# Fitting an antibody to the charged and greasy face of a DsrE family protein

A surface that mixes charge with grease poses an awkward chemical problem. At this site on a DsrE family protein from an unclassified Caproicibacterium, glutamates, a lysine and an arginine share space with prolines and aromatic rings. A binder has to cover the nonpolar parts without burying charges that lack a partner.

Target sequence: MHLQVVFHVDEPEKWGLLLRNLQNLLRSSDAAAAAIEVVANGPAVSFYKVGRTDAAEHLQSLSKAGVRFCACENALRGMKISPTELLPFVQTVPSGVLELIWCQNHGFAYLKP

Starting antibody Fv: VH: EVQLVESGGGLIQPGGSLRLSCAASGLTISRYHMHWVRQAPGKGLEWVSVLWYDGDTDYADSVKGRFTISRNNSKNTLYLQMNSLRAEDTAIYYCAREMNGALDSWGQGTLVTVSS VL: DIQMTQSPSSVSASVGDRVTITCRASQGIFRNLAWYQQKPGKAPQLLIYAAHYLQSGVPPRFSGSGSGTDFTLTITSLQPEDFASYYCQQDKGNQPATFGGGTKVEIK

Predicted structure:
């Protein structure tokens, strides 16, 4: 199985469940070839701020393993968060909604905790 | 405004050593993955090395064991120590900052010529 | 290492032409692909990241598409300032980054 999955999070309190689901996925023998992306919208983008989470080293190791962590630029503006305040491996996308649509149009399974 | 300025290039004999510097302004280099990329005269771009923001490093196979990427955070400067230089290392060397999975800021390069 | 095969190696074109450049990765890289423009004697400049997002300041006549292994850069109406060399690069983040061999776009 070749996994393509996008996780969507828009509530800050759901990050814990997302990361547990991601960890469970990565235990699968198919995970080494998986395309995995995480898109944060709304207030959930605040999780990506430097100093806001004790999970930063875990997120970095996942990023080095090929997981794309994305923040919606519209959400960042709405939360008054500068891209320079984000963990360095976090990528910004112009619109989280359009990124989620792109993924689903290209065969990504959509998972929202 | 982000600026990256390379220095330390020059003419060196095979087997010699050089250290390149990349002075940064408008960014704190320890916050980003930083890269060296080279371009031999008349040729394409060749990735050389990355220094991940956490201090980890990776190298192209062609330079492993001979080149060392490093930084001095108090000077906001990236380095490339090049040992056991060969003629095929002749190139313009660029430093670059990674953002959004791409090299969005580049220096203008410094020329290294390895020749007898 | 992931090899990037870029084609064509050169193309002669006129102002106003549509130019298409392709890049193929030796293994799947999802959308971890960037496009760069380089003018003679200058450093490269980023055009497109994540396969299809335009870098700030890049004119909309540039577009990128593709995912997985096959990627395309398109210039829809070539301008005089677009005569340059173009490079793709993968940066999947878990192995050495690599560049395509380049495409030189020349005036016809």
């Amino acid at each position: 199985m070749h996994l393509q999955v996008v996780f969507h999070v828009d509530e800050p309190e759901k990050w814990g469940l997302l990361l547990r689901n991601l960890q469970n996925l990565l235990r699968s023998s198919d995970a080494a070839a998986a395309a995995i992306e995480v898109v944060a919208n709304g207030p959930a983008v605040s999780f990506y701020k430097v100093g806001r989470t004790d999970a930063a080293e875990h997120l970095q190791s996942l990023s080095k393993a090929g997981v794309r962590f994305c923040a919606c630029e519209n959400a960042l503006r709405g939360m008054k968060i500068s891209p320079t305040e984000l963990l360095p491996f976090v990528q910004t996308v112009p619109s989280g909604v359009l990124e989620l649509i792109w993924c689903q149009n290209h065969g990504f399974a959509y998972l929202k905790p | 405004e982000v600026q990256l300025v390379e220095s330390g290039g020059g003419l060196i004999q095979p087997g010699g050593s050089l250290r390149l510097s990349c002075a940064a302004s408008g960014l704190t280099i320890s916050r980003y993955h930083m890269h060296w990329v080279r371009q031999a005269p008349g040729k394409g771009l060749e990735w050389v090395s990355v220094l991940w923001y956490d201090g980890d490093t990776d190298y192209a196979d062609s330079v492993k064991g001979r080149f060392t990427i490093s930084r001095n955070n108090s000077k906001n400067t990236l380095y490339l120590q090049m040992n056991s230089l060969r003629a095929e290392d002749t190139a313009i060397y660029y430093c670059a900052r990674e953002m959004n999975g791409a090299l969005d800021s580049w220096g203008q390069g410094t020329l290294v010529t390895v020749s007898s | 290492d992931i090899q990037m095969t870029q084609s064509p190696s050169s193309v002669s074109a006129s102002v106003g032409d549509r130019v298409t450049i392709t890049c193929r990765a030796s293994q799947g890289i999802f959308r971890n692909l960037a496009w760069y423009q380089q003018k003679p004697g200058k450093a490269p400049q980023l055009l497109i990241y994540a396969a299809h997002y335009l870098q700030s300041g890049v004119p909309p006549r540039f577009s990128g598409s593709g995912s997985g292994t096959d990627f395309t850069l398109t210039i829809t109406s070539l301008q005089p300032e677009d005569f340059a060399s173009y490079y793709c690069q993968q940066d999947k983040g878990n192995q050495p980054a690599t560049f395509g061999g380049g495409t030189k776009v020349e005036i016809k």

All structures and binding effects described here were inferred by computation, not observed in experiments. The prefixes H: and L: mark the antibody's heavy and light chains, and target residues have no prefix. Numbering runs sequentially along each chain. Each variant was made from, and compared with, the best design up to that point, called the parent sequence.

## The CDR1 loops and CDR-H3

Phenylalanine in place of L:Arg31, checked in silico, looked like a downgrade. This CDR-L1 arginine formed salt bridges with the target's Glu37 and Glu99 and rested against Trp102, although it also lay near the like-charged Arg68. The variant could not be placed reliably, but an uncharged ring has no way to replace those salt bridges.

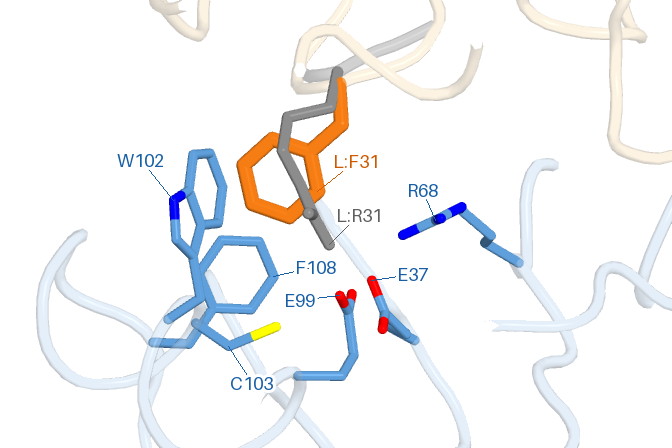
Phenylalanine (orange) in place of L:Arg31 (gray), with target residues including Glu37, Glu99 and Trp102 in blue. Throughout, dashed lines are the polar contacts of just the one model drawn; the text follows the consensus of the predictions, so the two can differ.

The short version for tyrosine in place of H:Arg31: likely worse binding. In CDR-H1, the arginine hydrogen-bonded to the backbone of Thr84. The stiffer tyrosine may have been unable to do the same, though its position remained uncertain.

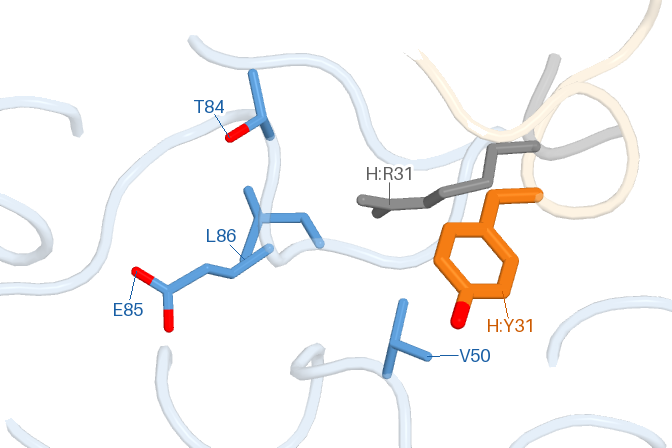
Tyrosine in place of H:Arg31, with target Val50, Thr84 and Glu85.

With tyrosine in place of H:Asn100, predicted binding deteriorated sharply. This CDR-H3 asparagine hydrogen-bonded to the backbone of Thr92, in a target strand. No dependable pose emerged, but a large ring plausibly fitted poorly where a compact amide had approached the main chain.

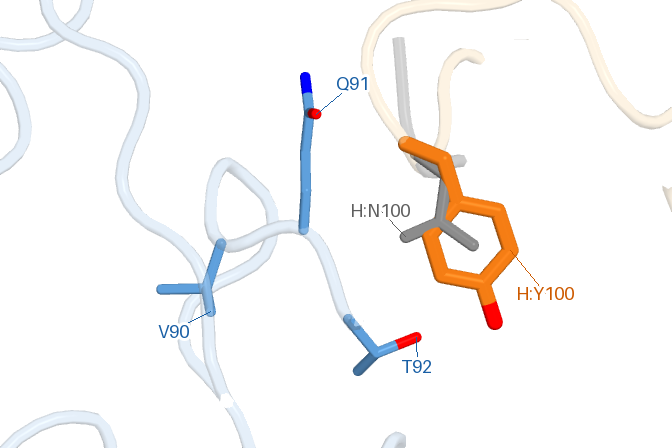
Tyrosine in place of H:Asn100, with target Val90, Gln91 and Thr92.

The variant with proline in place of L:Phe30 and tyrosine in place of L:Arg31, modelled with the target, was seemingly a weaker binder. It gave up both the ring that lay against Ala35 and the charge that paired with the glutamates. Its binding geometry was unresolved, and the cost could not be divided between the mutations.

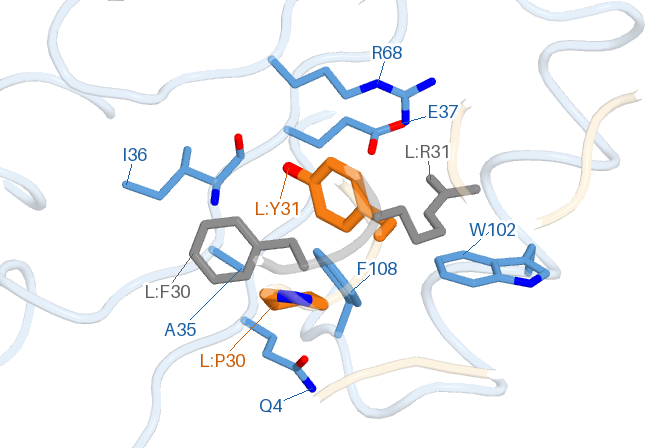
Proline in place of L:Phe30 and tyrosine in place of L:Arg31, with target Ala35, Glu37 and Trp102.

Checked in silico on its own, tyrosine in place of L:Arg31 also looked like a downgrade, so a loss did not require the proline. The pose was again uncertain. Tyrosine can donate a hydrogen bond, but that was probably a poor substitute for a positive charge beside Glu37 and Glu99.

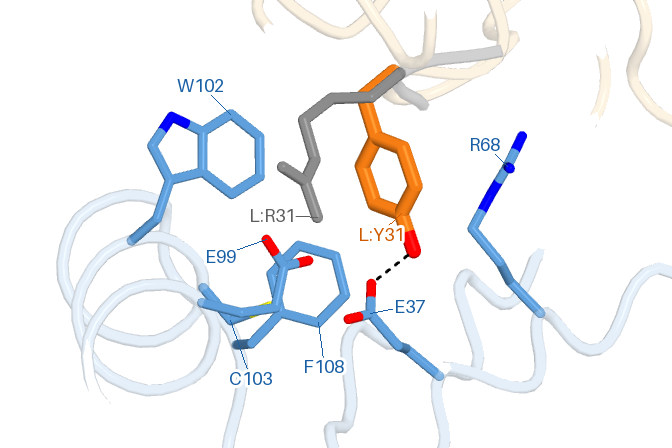
Tyrosine in place of L:Arg31, with target Glu37, Arg68, Glu99 and Trp102.

## The light chain's aromatic rings

The short version for valine in place of L:Tyr53: likely much worse binding. This CDR-L2 tyrosine lay against Val93 and Pro94 while hydrogen-bonding to Glu99. The variant yielded no trustworthy pose, but valine's short, nonpolar side chain cannot form that bond and probably covered less surface.

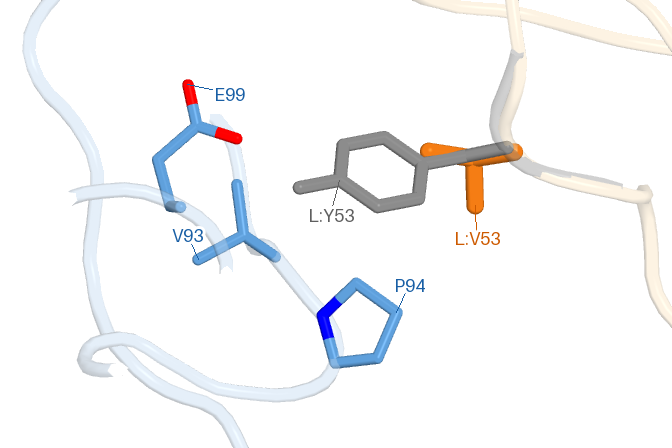
Valine in place of L:Tyr53, laid onto the parent's pose, with target Val93, Pro94 and Glu99.

With leucine in place of L:Phe30, computed binding deteriorated. The phenylalanine had nestled against Ala35, and where the leucine settled was unclear. Both are hydrophobic, which suggested that shape mattered here as well as greasiness.

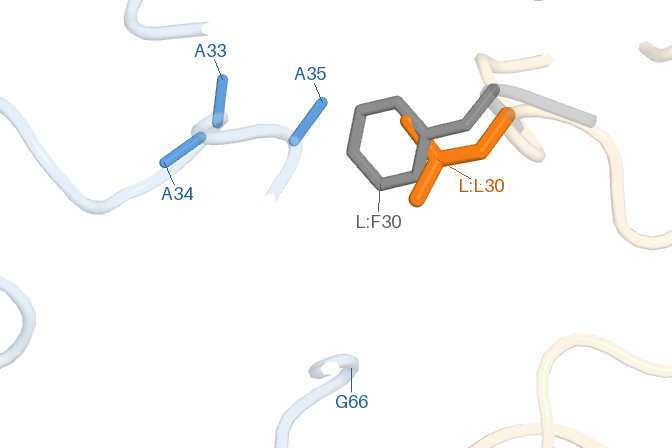
Leucine in place of L:Phe30, with target Ala33, Ala34, Ala35 and Gly66.

Modelled with aspartate in place of L:Tyr49 and phenylalanine in place of L:Tyr53, the antibody seemed a far weaker binder and had no convincing pose. The framework residue L:Tyr49 had only grazed Glu73, Thr92 and Pro94. Aspartate there could have repelled Glu73, while phenylalanine lacked the hydroxyl for bonding to Glu99. Either or both might explain the loss.

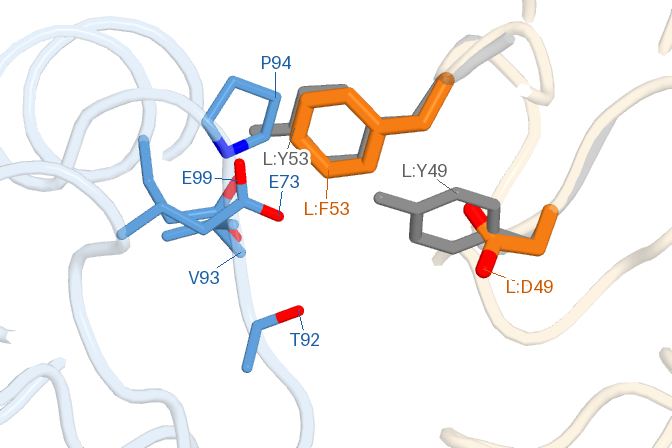
Aspartate in place of L:Tyr49 and phenylalanine in place of L:Tyr53, laid onto the parent's pose, with target Glu73, Pro94 and Glu99.

## CDR-H3 beside Pro83 and Gln91

Isoleucine in place of H:Met99 together with serine in place of H:Gly101, checked in silico, looked like a wash. Isoleucine lost the methionine's contact with Pro83 and found no lasting replacement. Serine hydrogen-bonded to Gln91, which glycine had merely brushed, and H:Asn100 gained packing against the same residue. The gains and loss may have cancelled, and the starting design remained the parent sequence.

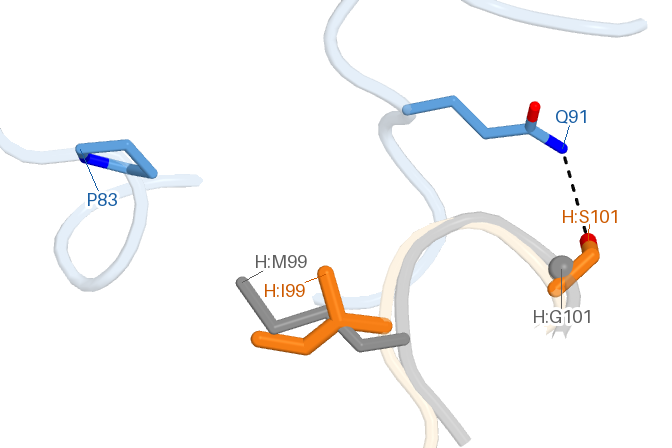
Isoleucine in place of H:Met99 and serine in place of H:Gly101, with target Pro83 and Gln91.

## Around the target's Trp102

The short version for methionine in place of L:His52: likely better binding. Both side chains at this CDR-L2 position leaned on Trp102, in a target helix, but flexible, nonpolar methionine may have fitted the indole ring more comfortably. Elsewhere, H:Arg31 picked up contact with Val50. This variant became the parent sequence.

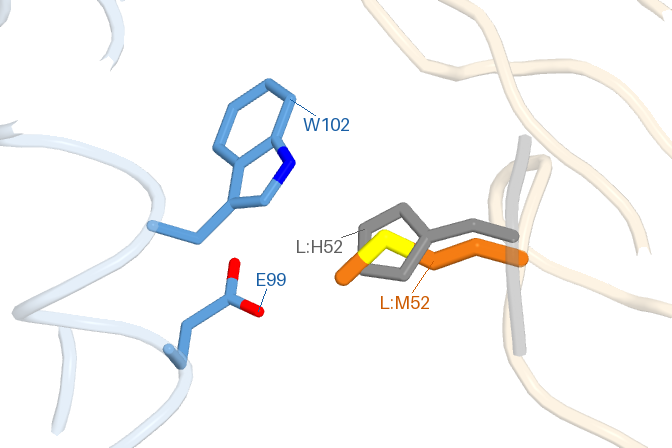
Methionine in place of L:His52, with target Glu99 and Trp102.

With tryptophan in place of L:Phe30, predicted binding deteriorated. Phenylalanine had sat against Ala34 and Ala35, whereas the larger ring met Trp102 and Phe108. Across the interface, H:Trp52 gained contact with Lys64, but H:Arg31 lost its bond to the Thr84 backbone. The extra bulk may have shifted how the whole antibody sat.

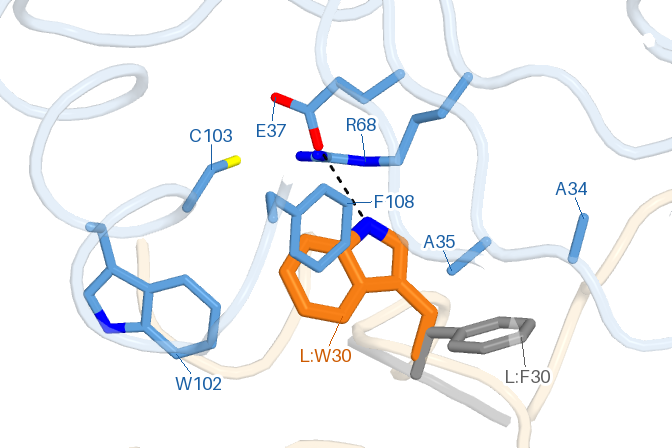
Tryptophan in place of L:Phe30, with target Ala34, Ala35, Trp102 and Phe108.

## CDR-H2 against Gln60, Pro88 and Phe89

The variant with aspartate in place of H:Tyr53 and phenylalanine in place of L:Tyr49 was, as modelled, seemingly a much weaker binder. H:Tyr53 had hydrogen-bonded to Gln60 and lain across Gln60, Pro88 and Phe89. A short, charged side chain probably suited that largely nonpolar patch badly, although the uncertain pose and the second mutation left the cause open.

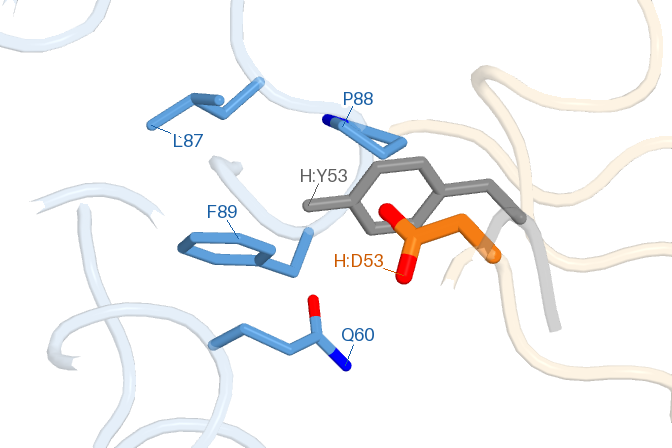
Aspartate in place of H:Tyr53, with target Gln60, Pro88 and Phe89.

Checked in silico alone, isoleucine in place of H:Tyr53 looked like a major downgrade. This complex could not be modelled with confidence either. Keeping the position hydrophobic was apparently not enough, so tyrosine's flat ring, its hydrogen bond or both probably mattered.

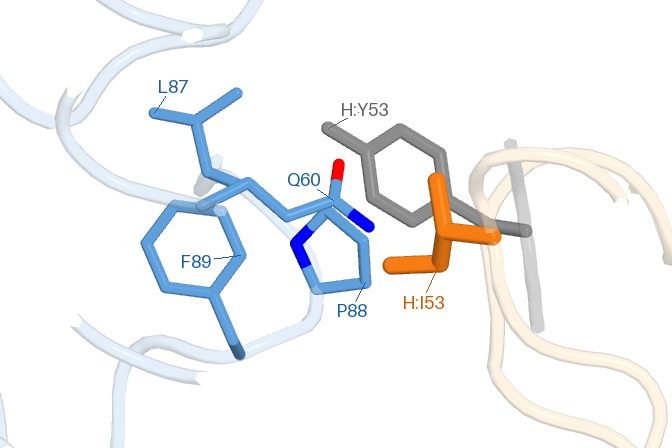
Isoleucine in place of H:Tyr53, laid onto the parent's pose, with target Gln60, Pro88 and Phe89.

## Across the light chain's loops

The short version for methionine in place of L:Phe30 plus lysine in place of L:Tyr49: likely better binding. Methionine kept the contact with Ala35 and exchanged Ala34 for Arg68, perhaps helped by its unbranched, flexible chain. Lysine made no consistent contact where tyrosine had skimmed the target. Elsewhere, H:Met99 gained packing against Thr84, and L:Asn94 against Lys64. Neither mutation was tested alone, so neither could take the credit. Both joined L:Met52 in the parent sequence.

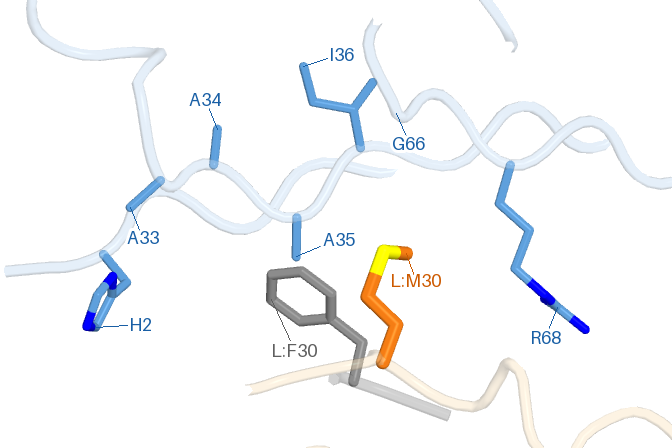
Methionine in place of L:Phe30, with target Ala34, Ala35 and Arg68.

With methionine in place of L:Tyr53, expected binding deteriorated steeply. In this parent, the tyrosine still covered Pro94 and hydrogen-bonded to Glu99. The variant's placement was unreliable, but methionine, like valine and phenylalanine before it, lacked the hydroxyl, which pointed to the Glu99 bond as a likely common factor.

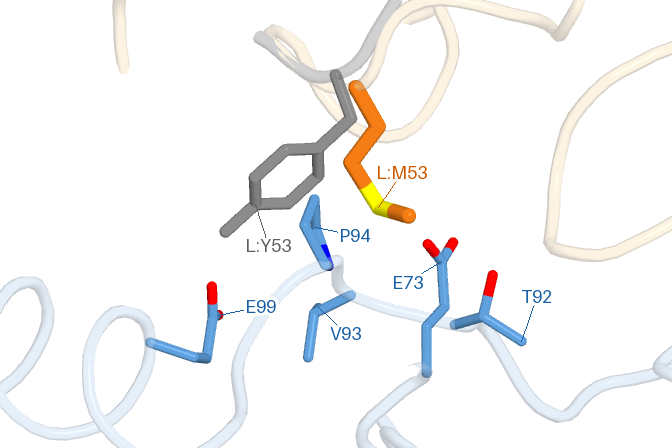
Methionine in place of L:Tyr53, laid onto the parent's pose, with target Val93, Pro94 and Glu99.

The variant with tryptophan in place of L:Asn94, modelled in complex with the target, was seemingly a far stronger binder. This CDR-L3 asparagine had touched Lys64 and hydrogen-bonded to its backbone. Tryptophan gave up that bond but spread over Gln60, Ser63 and Lys64 on the helix, reached Phe89 in a loop, and hydrogen-bonded to Ser63. The indole probably helped by covering a broad surface while still offering a polar group. The mutation was carried into the parent sequence.

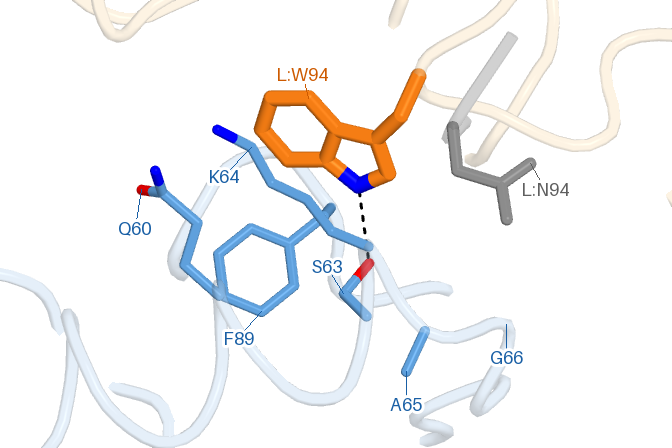
Tryptophan in place of L:Asn94, with target Gln60, Ser63, Lys64 and Phe89.

Tryptophan in place of L:Arg31, checked in silico, looked like a severe downgrade. The ring settled against Cys103, His106 and Phe108, and the arginine's salt bridges and Trp102 contact disappeared. L:Met30 gained contact with Phe108 and L:Lys49 hydrogen-bonded to Thr92, but H:Met99 left Pro83 and H:Asn100 lost its bonds to Thr92. The new contacts apparently could not repay those losses, and the mutation was not kept.

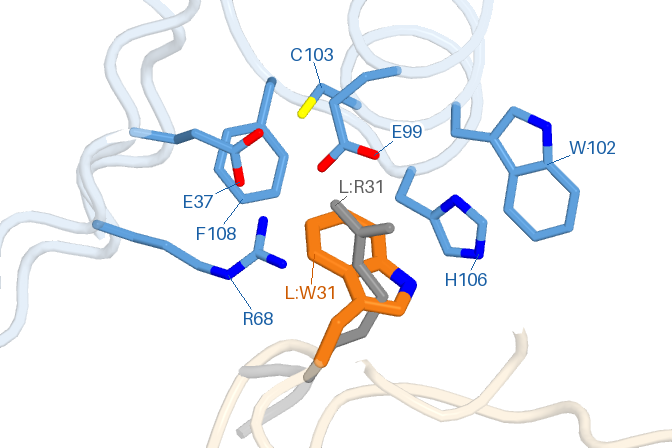
Tryptophan in place of L:Arg31, with target Glu37, Glu99, Cys103, His106 and Phe108.

## The whole interface

The best design carried methionine in place of L:Phe30, lysine in place of L:Tyr49, methionine in place of L:His52 and tryptophan in place of L:Asn94, with the heavy chain unchanged. It was predicted to bind far better than the starting antibody, and its interface was modelled with confidence.

Final sequence: VH: EVQLVESGGGLIQPGGSLRLSCAASGLTISRYHMHWVRQAPGKGLEWVSVLWYDGDTDYADSVKGRFTISRNNSKNTLYLQMNSLRAEDTAIYYCAREMNGALDSWGQGTLVTVSS VL: DIQMTQSPSSVSASVGDRVTITCRASQGIMRNLAWYQQKPGKAPQLLIKAAMYLQSGVPPRFSGSGSGTDFTLTITSLQPEDFASYYCQQDKGWQPATFGGGTKVEIK

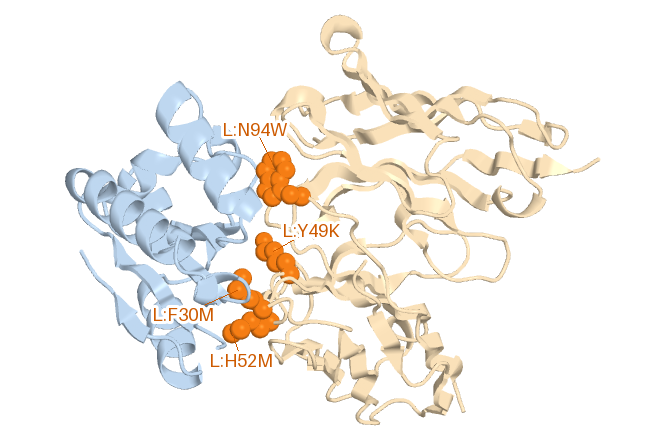
The final complex, with the target in pale blue, the antibody in pale orange and the side chains that differ from the start as orange spheres.

Against this target, the predictions favored keeping a positively charged arginine at L:31 for Glu37 and Glu99, and a compact amide at H:100 for Thr92. They also favored tyrosines that combined packing with a hydrogen bond, at L:53 for Val93, Pro94 and Glu99, and at H:53 for Gln60, Pro88 and Phe89. H:Asp54 and H:Asp56 paired with Lys64 in the final model, although neither was varied.

Around those anchors, the predictions favored tryptophan at L:94 most clearly, spanning Ser63, Lys64 and Phe89, and methionine at L:52 against Trp102. Methionine at L:30 and lysine at L:49 were supported only as a pair. The predictions argued against aromatic rings at L:31, H:31 and H:100, leucine or tryptophan at L:30, and aliphatic substitutes for either key tyrosine. Added bulk looked most useful where it reached new surface and left the salt bridges and the Thr92 hydrogen bonds intact.